Designing a minibinder against a Neisseriaceae phage tail protein

The target is a phage tail protein from Neisseriaceae, or possibly one domain of it: MSVKPLLLCLLLASPTAFAGNLSCHESPKSTGNPELDAIITRYECRYTGSLQQAYSAFMKQGYNGEAPYPKTVPSTLPRKNLTLNGKEKMDCGNTENAQPETFEWSFKLRRKNLNHINMEYQSLDCASGAHTNTEFNLNGKTVKIIHKVYSS

The starting design is a minibinder of 93 residues: SEEELLRLARDDPDEFLEEMFRLLEDAKEELRREGKSGEKQRRISQFMLFLLKFYEDIKDNPDFDPDDPDDQRDLIRTIAQLVRDFLEELFED

Predicted structure:
Amino acid sequence: MSVKPLLLCLLLASPTAFAGNLSCHESPKSTGNPELDAIITRYECRYTGSLQQAYSAFMKQGYNGEAPYPKTVPSTLPRKNLTLNGKEKMDCGNTENAQPETFEWSFKLRRKNLNHINMEYQSLDCASGAHTNTEFNLNGKTVKIIHKVYSS
Amino acid sequence: SEEELLRLARDDPDEFLEEMFRLLEDAKEELRREGKSGEKQRRISQFMLFLLKFYEDIKDNPDFDPDDPDDQRDLIRTIAQLVRDFLEELFED
Repeated sequence: MSVKPLLLCLLLASPTAFAGNLSCHESPKSTGNPELDAIITRYECRYTGSLQQAYSAFMKQGYNGEAPYPKTVPSTLPRKNLTLNGKEKMDCGNTENAQPETFEWSFKLRRKNLNHINMEYQSLDCASGAHTNTEFNLNGKTVKIIHKVYSS
Repeated sequence: SEEELLRLARDDPDEFLEEMFRLLEDAKEELRREGKSGEKQRRISQFMLFLLKFYEDIKDNPDFDPDDPDDQRDLIRTIAQLVRDFLEELFED
């Protein structure tokens, strides 16, 4: 039998679904302290469409037009909870001493229910780190995404 | 010491957390200047991320009243203890 049913399924899941309205803005600061508000940032995104479409759009565009996670993190919403870790060699620009020359990261996705996904991501490099917590909530036809970034 | 840390900020948890971050950043810079292992620097960065997340979780807790001086003081004391315990473990000899 031909693969035409598969082509039809691919057309239905086409990139046009990713062209939905992913609109992001930085939320108001919670502390009022400029130094803390520079290292604790919160973004709110909205997407008209399904949870799957919103996930794929976010993994491609992020809150700022750049993919937010390493390429090995799936761009299609997994059916189950997922935990991934990575460790990559990196040049820290210092050759004087034995320093960690690694970029380490962890990614965890938890499907809390049919309409709610949580993602946790942490990265550590030579001198700094970042942690993000991302919540997706589908209500009606709109997915609200809250993306919190903690920087060190 | 914990008492020394507590004197860094009056009763403002935001200011106290900022001072703790300055202290932790200074510790990272000193380790870098001394040519010390990057592992301790990464542990400091990881602890700072933990503190930020902890601080936000407390501020979002409905039992925490940000205008209550007792709640503010309790938060400051907790952060100070966490920082003291971390620094003791990090520089344990």

The binder meets the target with its second and third helices. Helix 2 lies against a helical stretch of the target, where binder L17 touches L36, F21 touches I39 and R22 pairs with E35. Helix 3 runs across the target's strands. There, binder L49 nestles among Q122, G129 to H131 and Y150 to S152, while L52 and E56 cover I40 and Y150. Polar links surround this patch: binder K28 and S45 hydrogen-bond to the backbone of A127, and R42, K53 and D60 form salt bridges with target E104, E120 and K148, respectively.

All structures and binding effects here come from computation, and only experiments could confirm them. Each step mutates the binder and is compared with the parent, the best design up to that point.

1. G38Q is predicted to destabilize the complex severely. Glycine 38, in helix 3, only grazes target Q99, and with glutamine in its place the binder has no reliable modelled pose. So slight an original contact does not explain so large an effect. The starting design remains the parent.

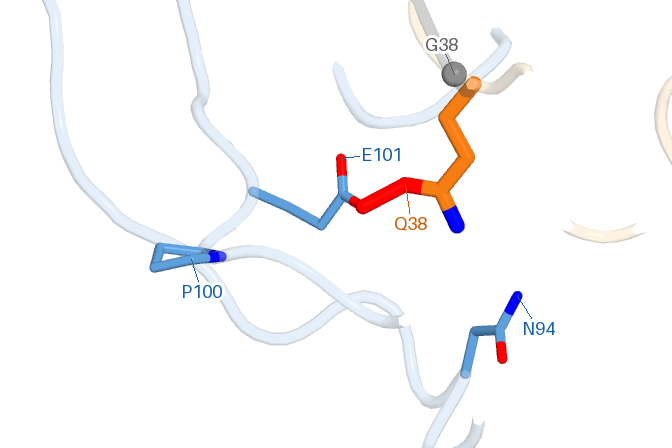
G38Q beside target N94, P100 and E101, with the old side chain in gray, the new one in orange and target residues in blue. The close-ups each come from a single predicted structure, whose polar contacts are dashed; the text follows the consensus of the predictions, so the two can differ.

2. E56N gives a much poorer predicted binder. The glutamate, in helix 3, lies against target I40 and Y150, whereas the asparagine variant cannot be placed on the target with confidence. Asparagine is shorter, uncharged and less comfortable in a helix, so it may fail to reproduce glutamate's fit against these side chains. E56 stays.

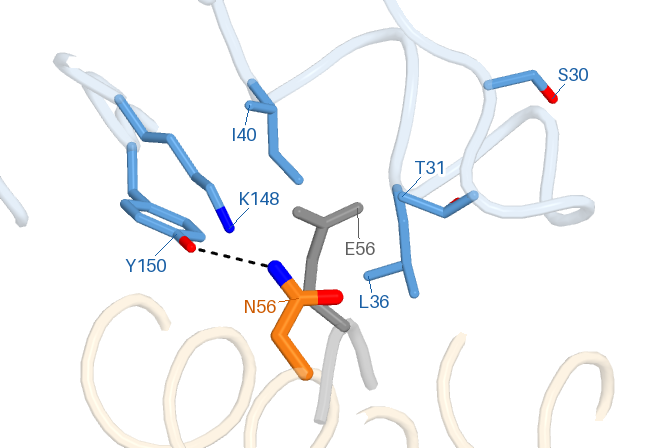
E56N with target L36, I40, K148 and Y150 among the surrounding residues.

3. L17N+L49F is a large predicted loss. In the parent, L17 of helix 2 touches target L36, and L49 of helix 3 is enclosed by the strand residues around H131 and Y150. No dependable pose emerges for the double mutant. Asparagine puts a polar group at a greasy contact, and phenylalanine may be too bulky for the space that leucine fills, but this step cannot separate the two effects. Neither mutation is kept.

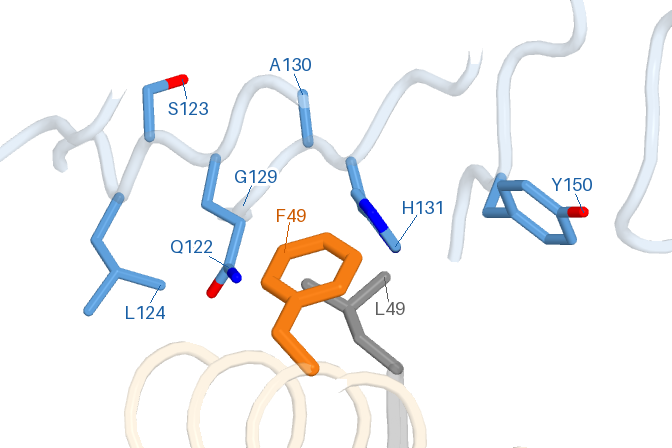
L49F among target Q122, L124, G129, A130, H131 and Y150.

4. K53M is expected to help. The lysine, in helix 3, forms a salt bridge with target E120 and leans on Y150. Methionine gives up the salt bridge, keeps Y150 and adds contact with H131, while elsewhere binder E18 slips off target L36. A flexible, nonpolar side chain suits a spot lined by aromatic rings, and it probably gains more there than the lysine gets from an ion pair that must compete with water. K53M becomes the parent.

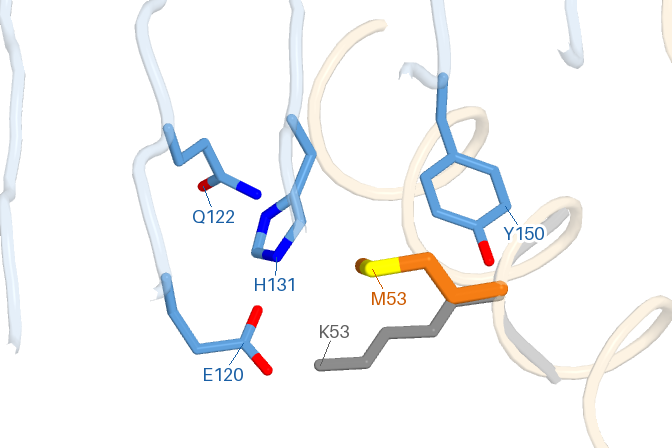
K53M with target E120, Q122, H131 and Y150.

5. R32M leaves predicted binding essentially unchanged. This helix 2 position is at the fringe of the site: arginine brushes target T95, and methionine brushes A127. Binder E56 also loses touch with target I40, at no evident net cost. A nonpolar side chain seems to offer little when it has so little surface to cover, and the parent keeps R32.

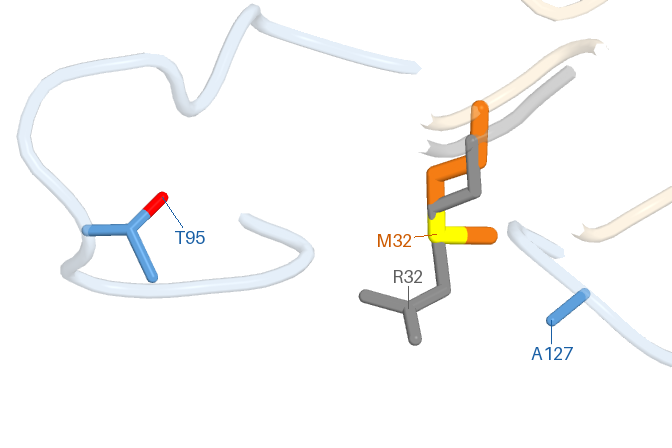
R32M near target T95 and A127.

6. D14Y+M53G is expected to hurt badly. Before the change, D14 of helix 2 rests on target L36, and M53 lies against H131 and Y150. Afterwards the binder has no well-defined position on the target. Glycine removes the side chain that covers those rings and tends to loosen a helix, while tyrosine may crowd the surface around L36. Either or both could be responsible, and the pair is dropped.

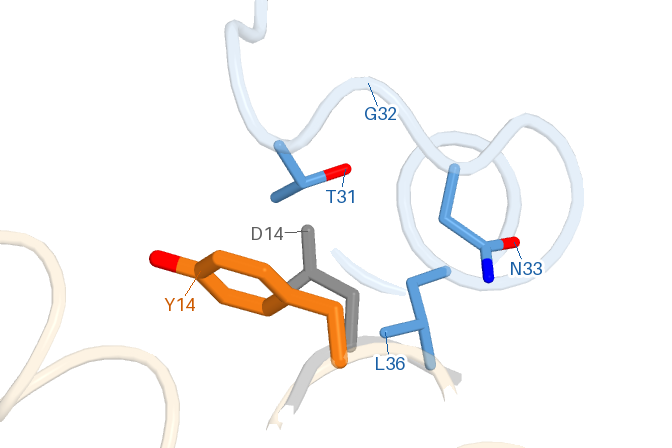
D14Y, overlaid on the parent's pose, with target T31, G32, N33 and L36.

7. L17A makes a poorer predicted binder. Leucine reaches target L36, but alanine holds no lasting contact with the target. The neighbors adjust: binder F21 shifts from I39 to L36, binder Y55 also meets L36, and E56 leaves I40 and pairs with K148. Evidently these rearrangements do not make up for the leucine. Position 17 appears to need enough nonpolar bulk to reach L36, which suggests that L17N could have contributed to the loss in step 3. L17 is retained.

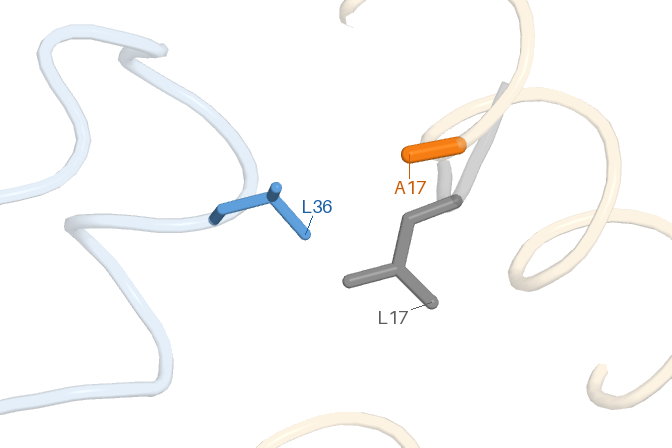
L17A opposite target L36.

8. E56W is predicted to destabilize the complex greatly. In the current parent, the glutamate lies along target I40 and Y150 and also hydrogen-bonds to Y150. The tryptophan variant yields no trustworthy pose. A large ring might look attractive beside isoleucine and tyrosine, but with both a smaller and a larger replacement faring so poorly, the likely requirement is glutamate's particular combination of a slim stem and a charged, hydrogen-bonding tip. The parent is unchanged.

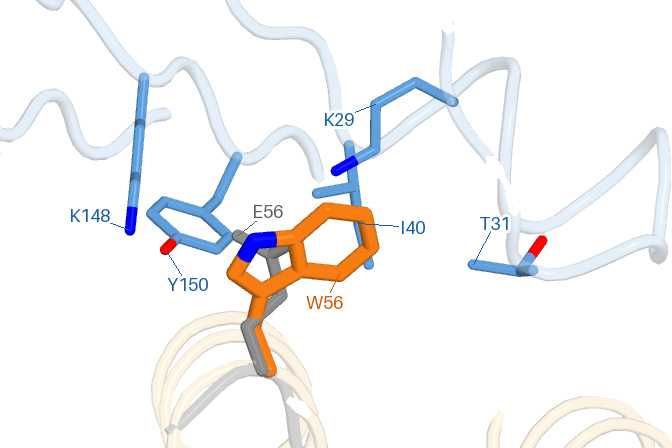
E56W, overlaid on the parent's pose, with target K29, T31, I40, K148 and Y150.

9. E18A is a predicted gain. The glutamate, in helix 2, hydrogen-bonds to target N33 but also sits against E35, bringing like charges together. Alanine removes that charge and tucks against both E35 and L36. Binder E15 takes over the hydrogen bond to N33, although R42 loses its salt bridge with target E104. The benefit plausibly comes from easing repulsion with a small, helix-favoring residue while a neighbor preserves the polar link. The parent now carries E18A+K53M.

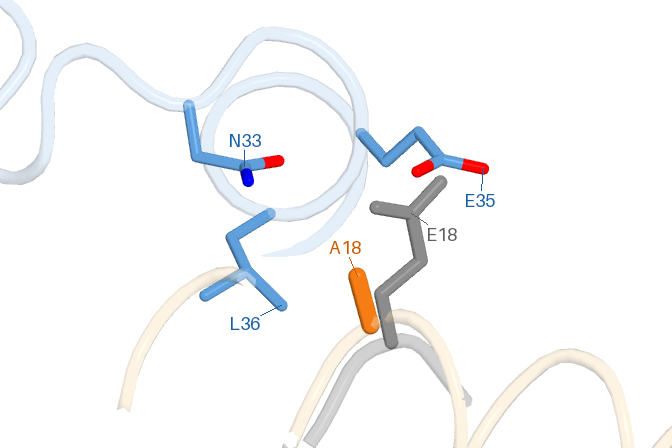
E18A with target N33, E35 and L36.

10. G38Q, tried on this newer parent, is predicted to be neutral. The glycine now makes a backbone hydrogen bond to target E101, and glutamine both hydrogen-bonds to that residue and rests against it. Binder R42 meanwhile switches its salt bridge from E101 to E104, so the result looks like an exchange of comparable polar contacts. The contrast with step 1 shows that a mutation's predicted effect can depend on the rest of the design. G38 stays.

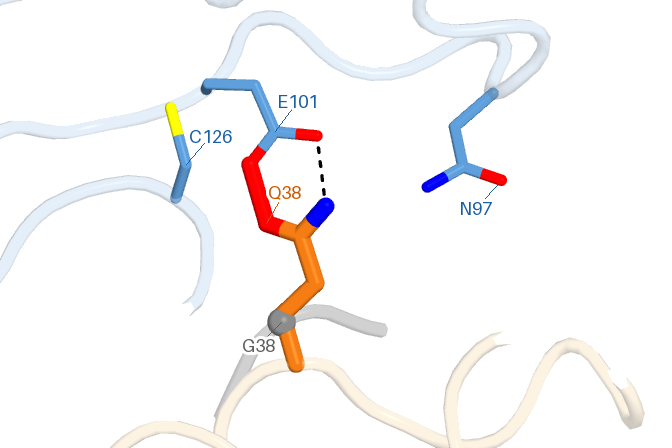
G38Q with target N97, E101 and C126.

11. L52F brings a large predicted loss. Leucine 52, in helix 3, sits against target I39, I40 and Y150, and phenylalanine keeps these partners and reaches L36 as well. Farther along the helix, binder Q41 gains contact with A127, and R42 meets F103 and the backbone of C126. However, L49 loses target Q122 and E56 loses I40. The ring may be shifting helix 3 out of its preferred seat, in which case the added contacts come at the expense of fit in the center. The mutation is discarded.

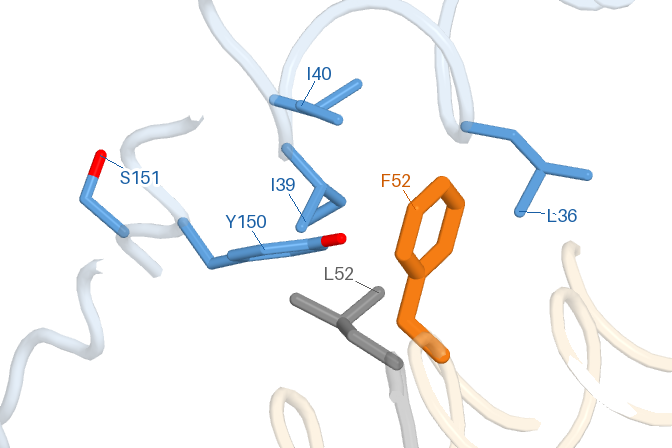
L52F among target L36, I39, I40, Y150 and S151.

12. F21I+R42N is predicted to stabilize the complex. In helix 2, phenylalanine lies against target I39, which isoleucine only skims. In helix 3, arginine pairs with target E101 and touches L124, and asparagine keeps just the L124 contact. Binder D14 also comes away from L36, and S45 from S128. Since contacts are only lost, they do not account for the gain. Smaller side chains might let the helices settle more comfortably, but neither mutation is tested alone, so neither can be credited. Both join E18A+K53M in the parent.

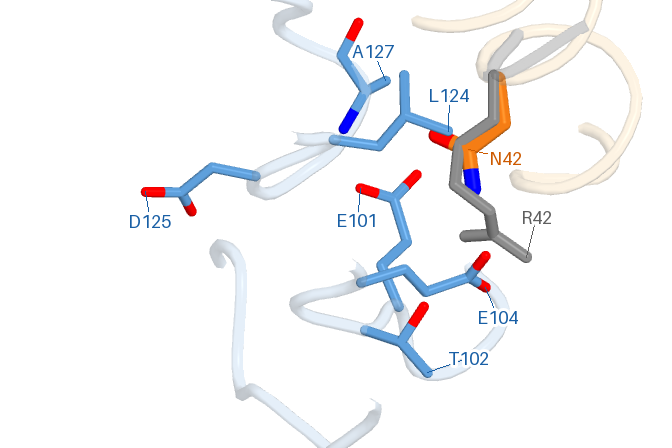
R42N with target E101, T102, E104, L124, D125 and A127.

13. E25D+G38S makes no appreciable difference to predicted binding. Position 25, in helix 2, stays clear of the target with either acidic residue. Serine at 38 just reaches target Q99, where the glycine has no persistent partner, and binder D14 regains L36. These modest changes at the periphery apparently leave the main interface as it is, and they are not carried forward.

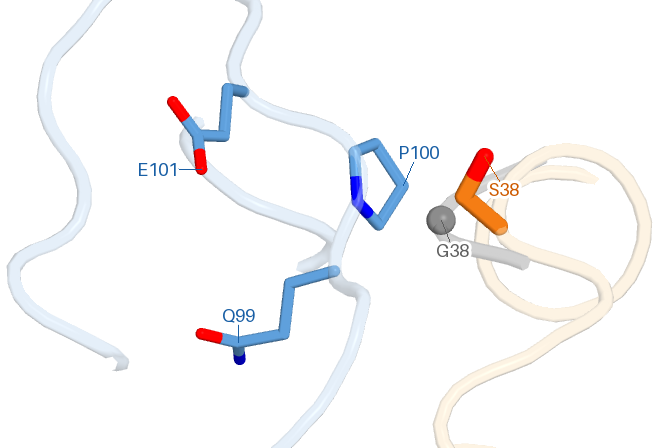
G38S near target Q99, P100 and E101.

14. D60E is expected neither to help nor to hurt. By now the aspartate, in helix 3, is only marginally in touch with target K148, and the longer glutamate restores a salt bridge. Binder E15 also no longer sits close to the like charge of target E35. Both changes look favorable, yet bring no net benefit, perhaps because water screens charges at the edge of an interface. The parent keeps D60.

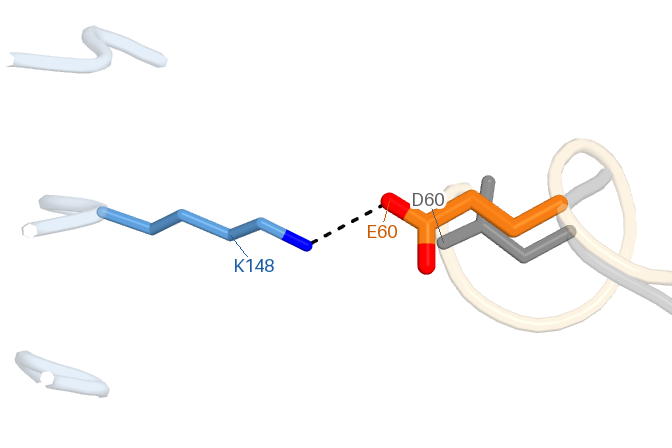
D60E opposite target K148.

15. G38Q+Q46T gives about as good a predicted binder as the parent. Unlike the glycine, Q38 engages the target, lying against E101 and hydrogen-bonding to the backbone of T102. Two turns along helix 3, Q46 rests on target L124, whereas the shorter threonine makes only glancing contact with L124 and Q122. A gain at one position may offset a loss at the other, or both may matter little. The pair is not adopted.

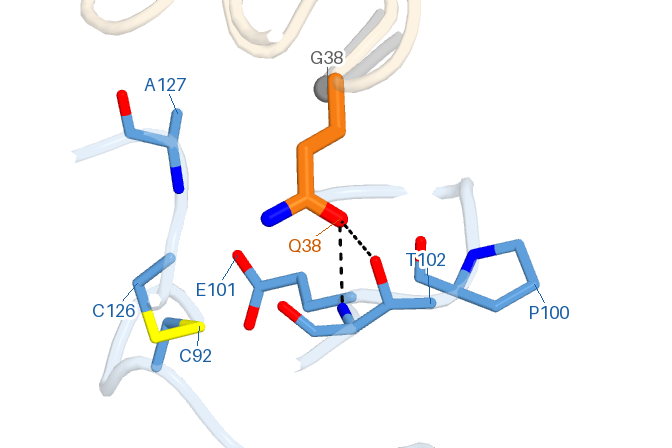
G38Q with target P100, E101, T102, C126 and A127.

The best design overall is the one from step 12, E18A+F21I+R42N+K53M. It is a far better predicted binder than the starting design, and its interface is modelled with confidence: SEEELLRLARDDPDEFLAEMIRLLEDAKEELRREGKSGEKQNRISQFMLFLLMFYEDIKDNPDFDPDDPDDQRDLIRTIAQLVRDFLEELFED

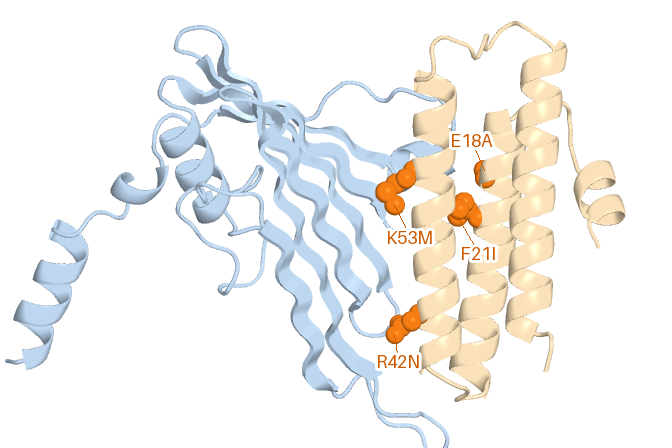
The whole final complex, with the target in pale blue, the binder in pale orange and the side chains that differ from the start as orange spheres.

For this target, the predictions favor a closely fitted, largely nonpolar face on helix 3, laid over target I39, I40, H131 and Y150. That means leucine at binder position 52, methionine over lysine at 53, and glutamate at 56, where it both covers Y150 and hydrogen-bonds to it. L49 sits at the center of this patch and is sensibly retained, although its only replacement comes paired with another mutation. On helix 2, the predictions favor leucine at 17 to reach target L36 and a small, uncharged residue at 18 beside E35. Isoleucine at 21 and asparagine at 42 are favored as a pair.

The modelled rim includes binder R22 paired with target E35, E15 bonded to N33, and K28 and S45 bonded to the backbone of A127, though none of these is tested by mutation. Additional polar contacts from positions 38 and 60 bring no predicted benefit. The changes to avoid, by these predictions, are an aromatic ring at 52, a shorter or much bulkier side chain at 56, truncation of L17, and an acidic residue at 18 facing target E35.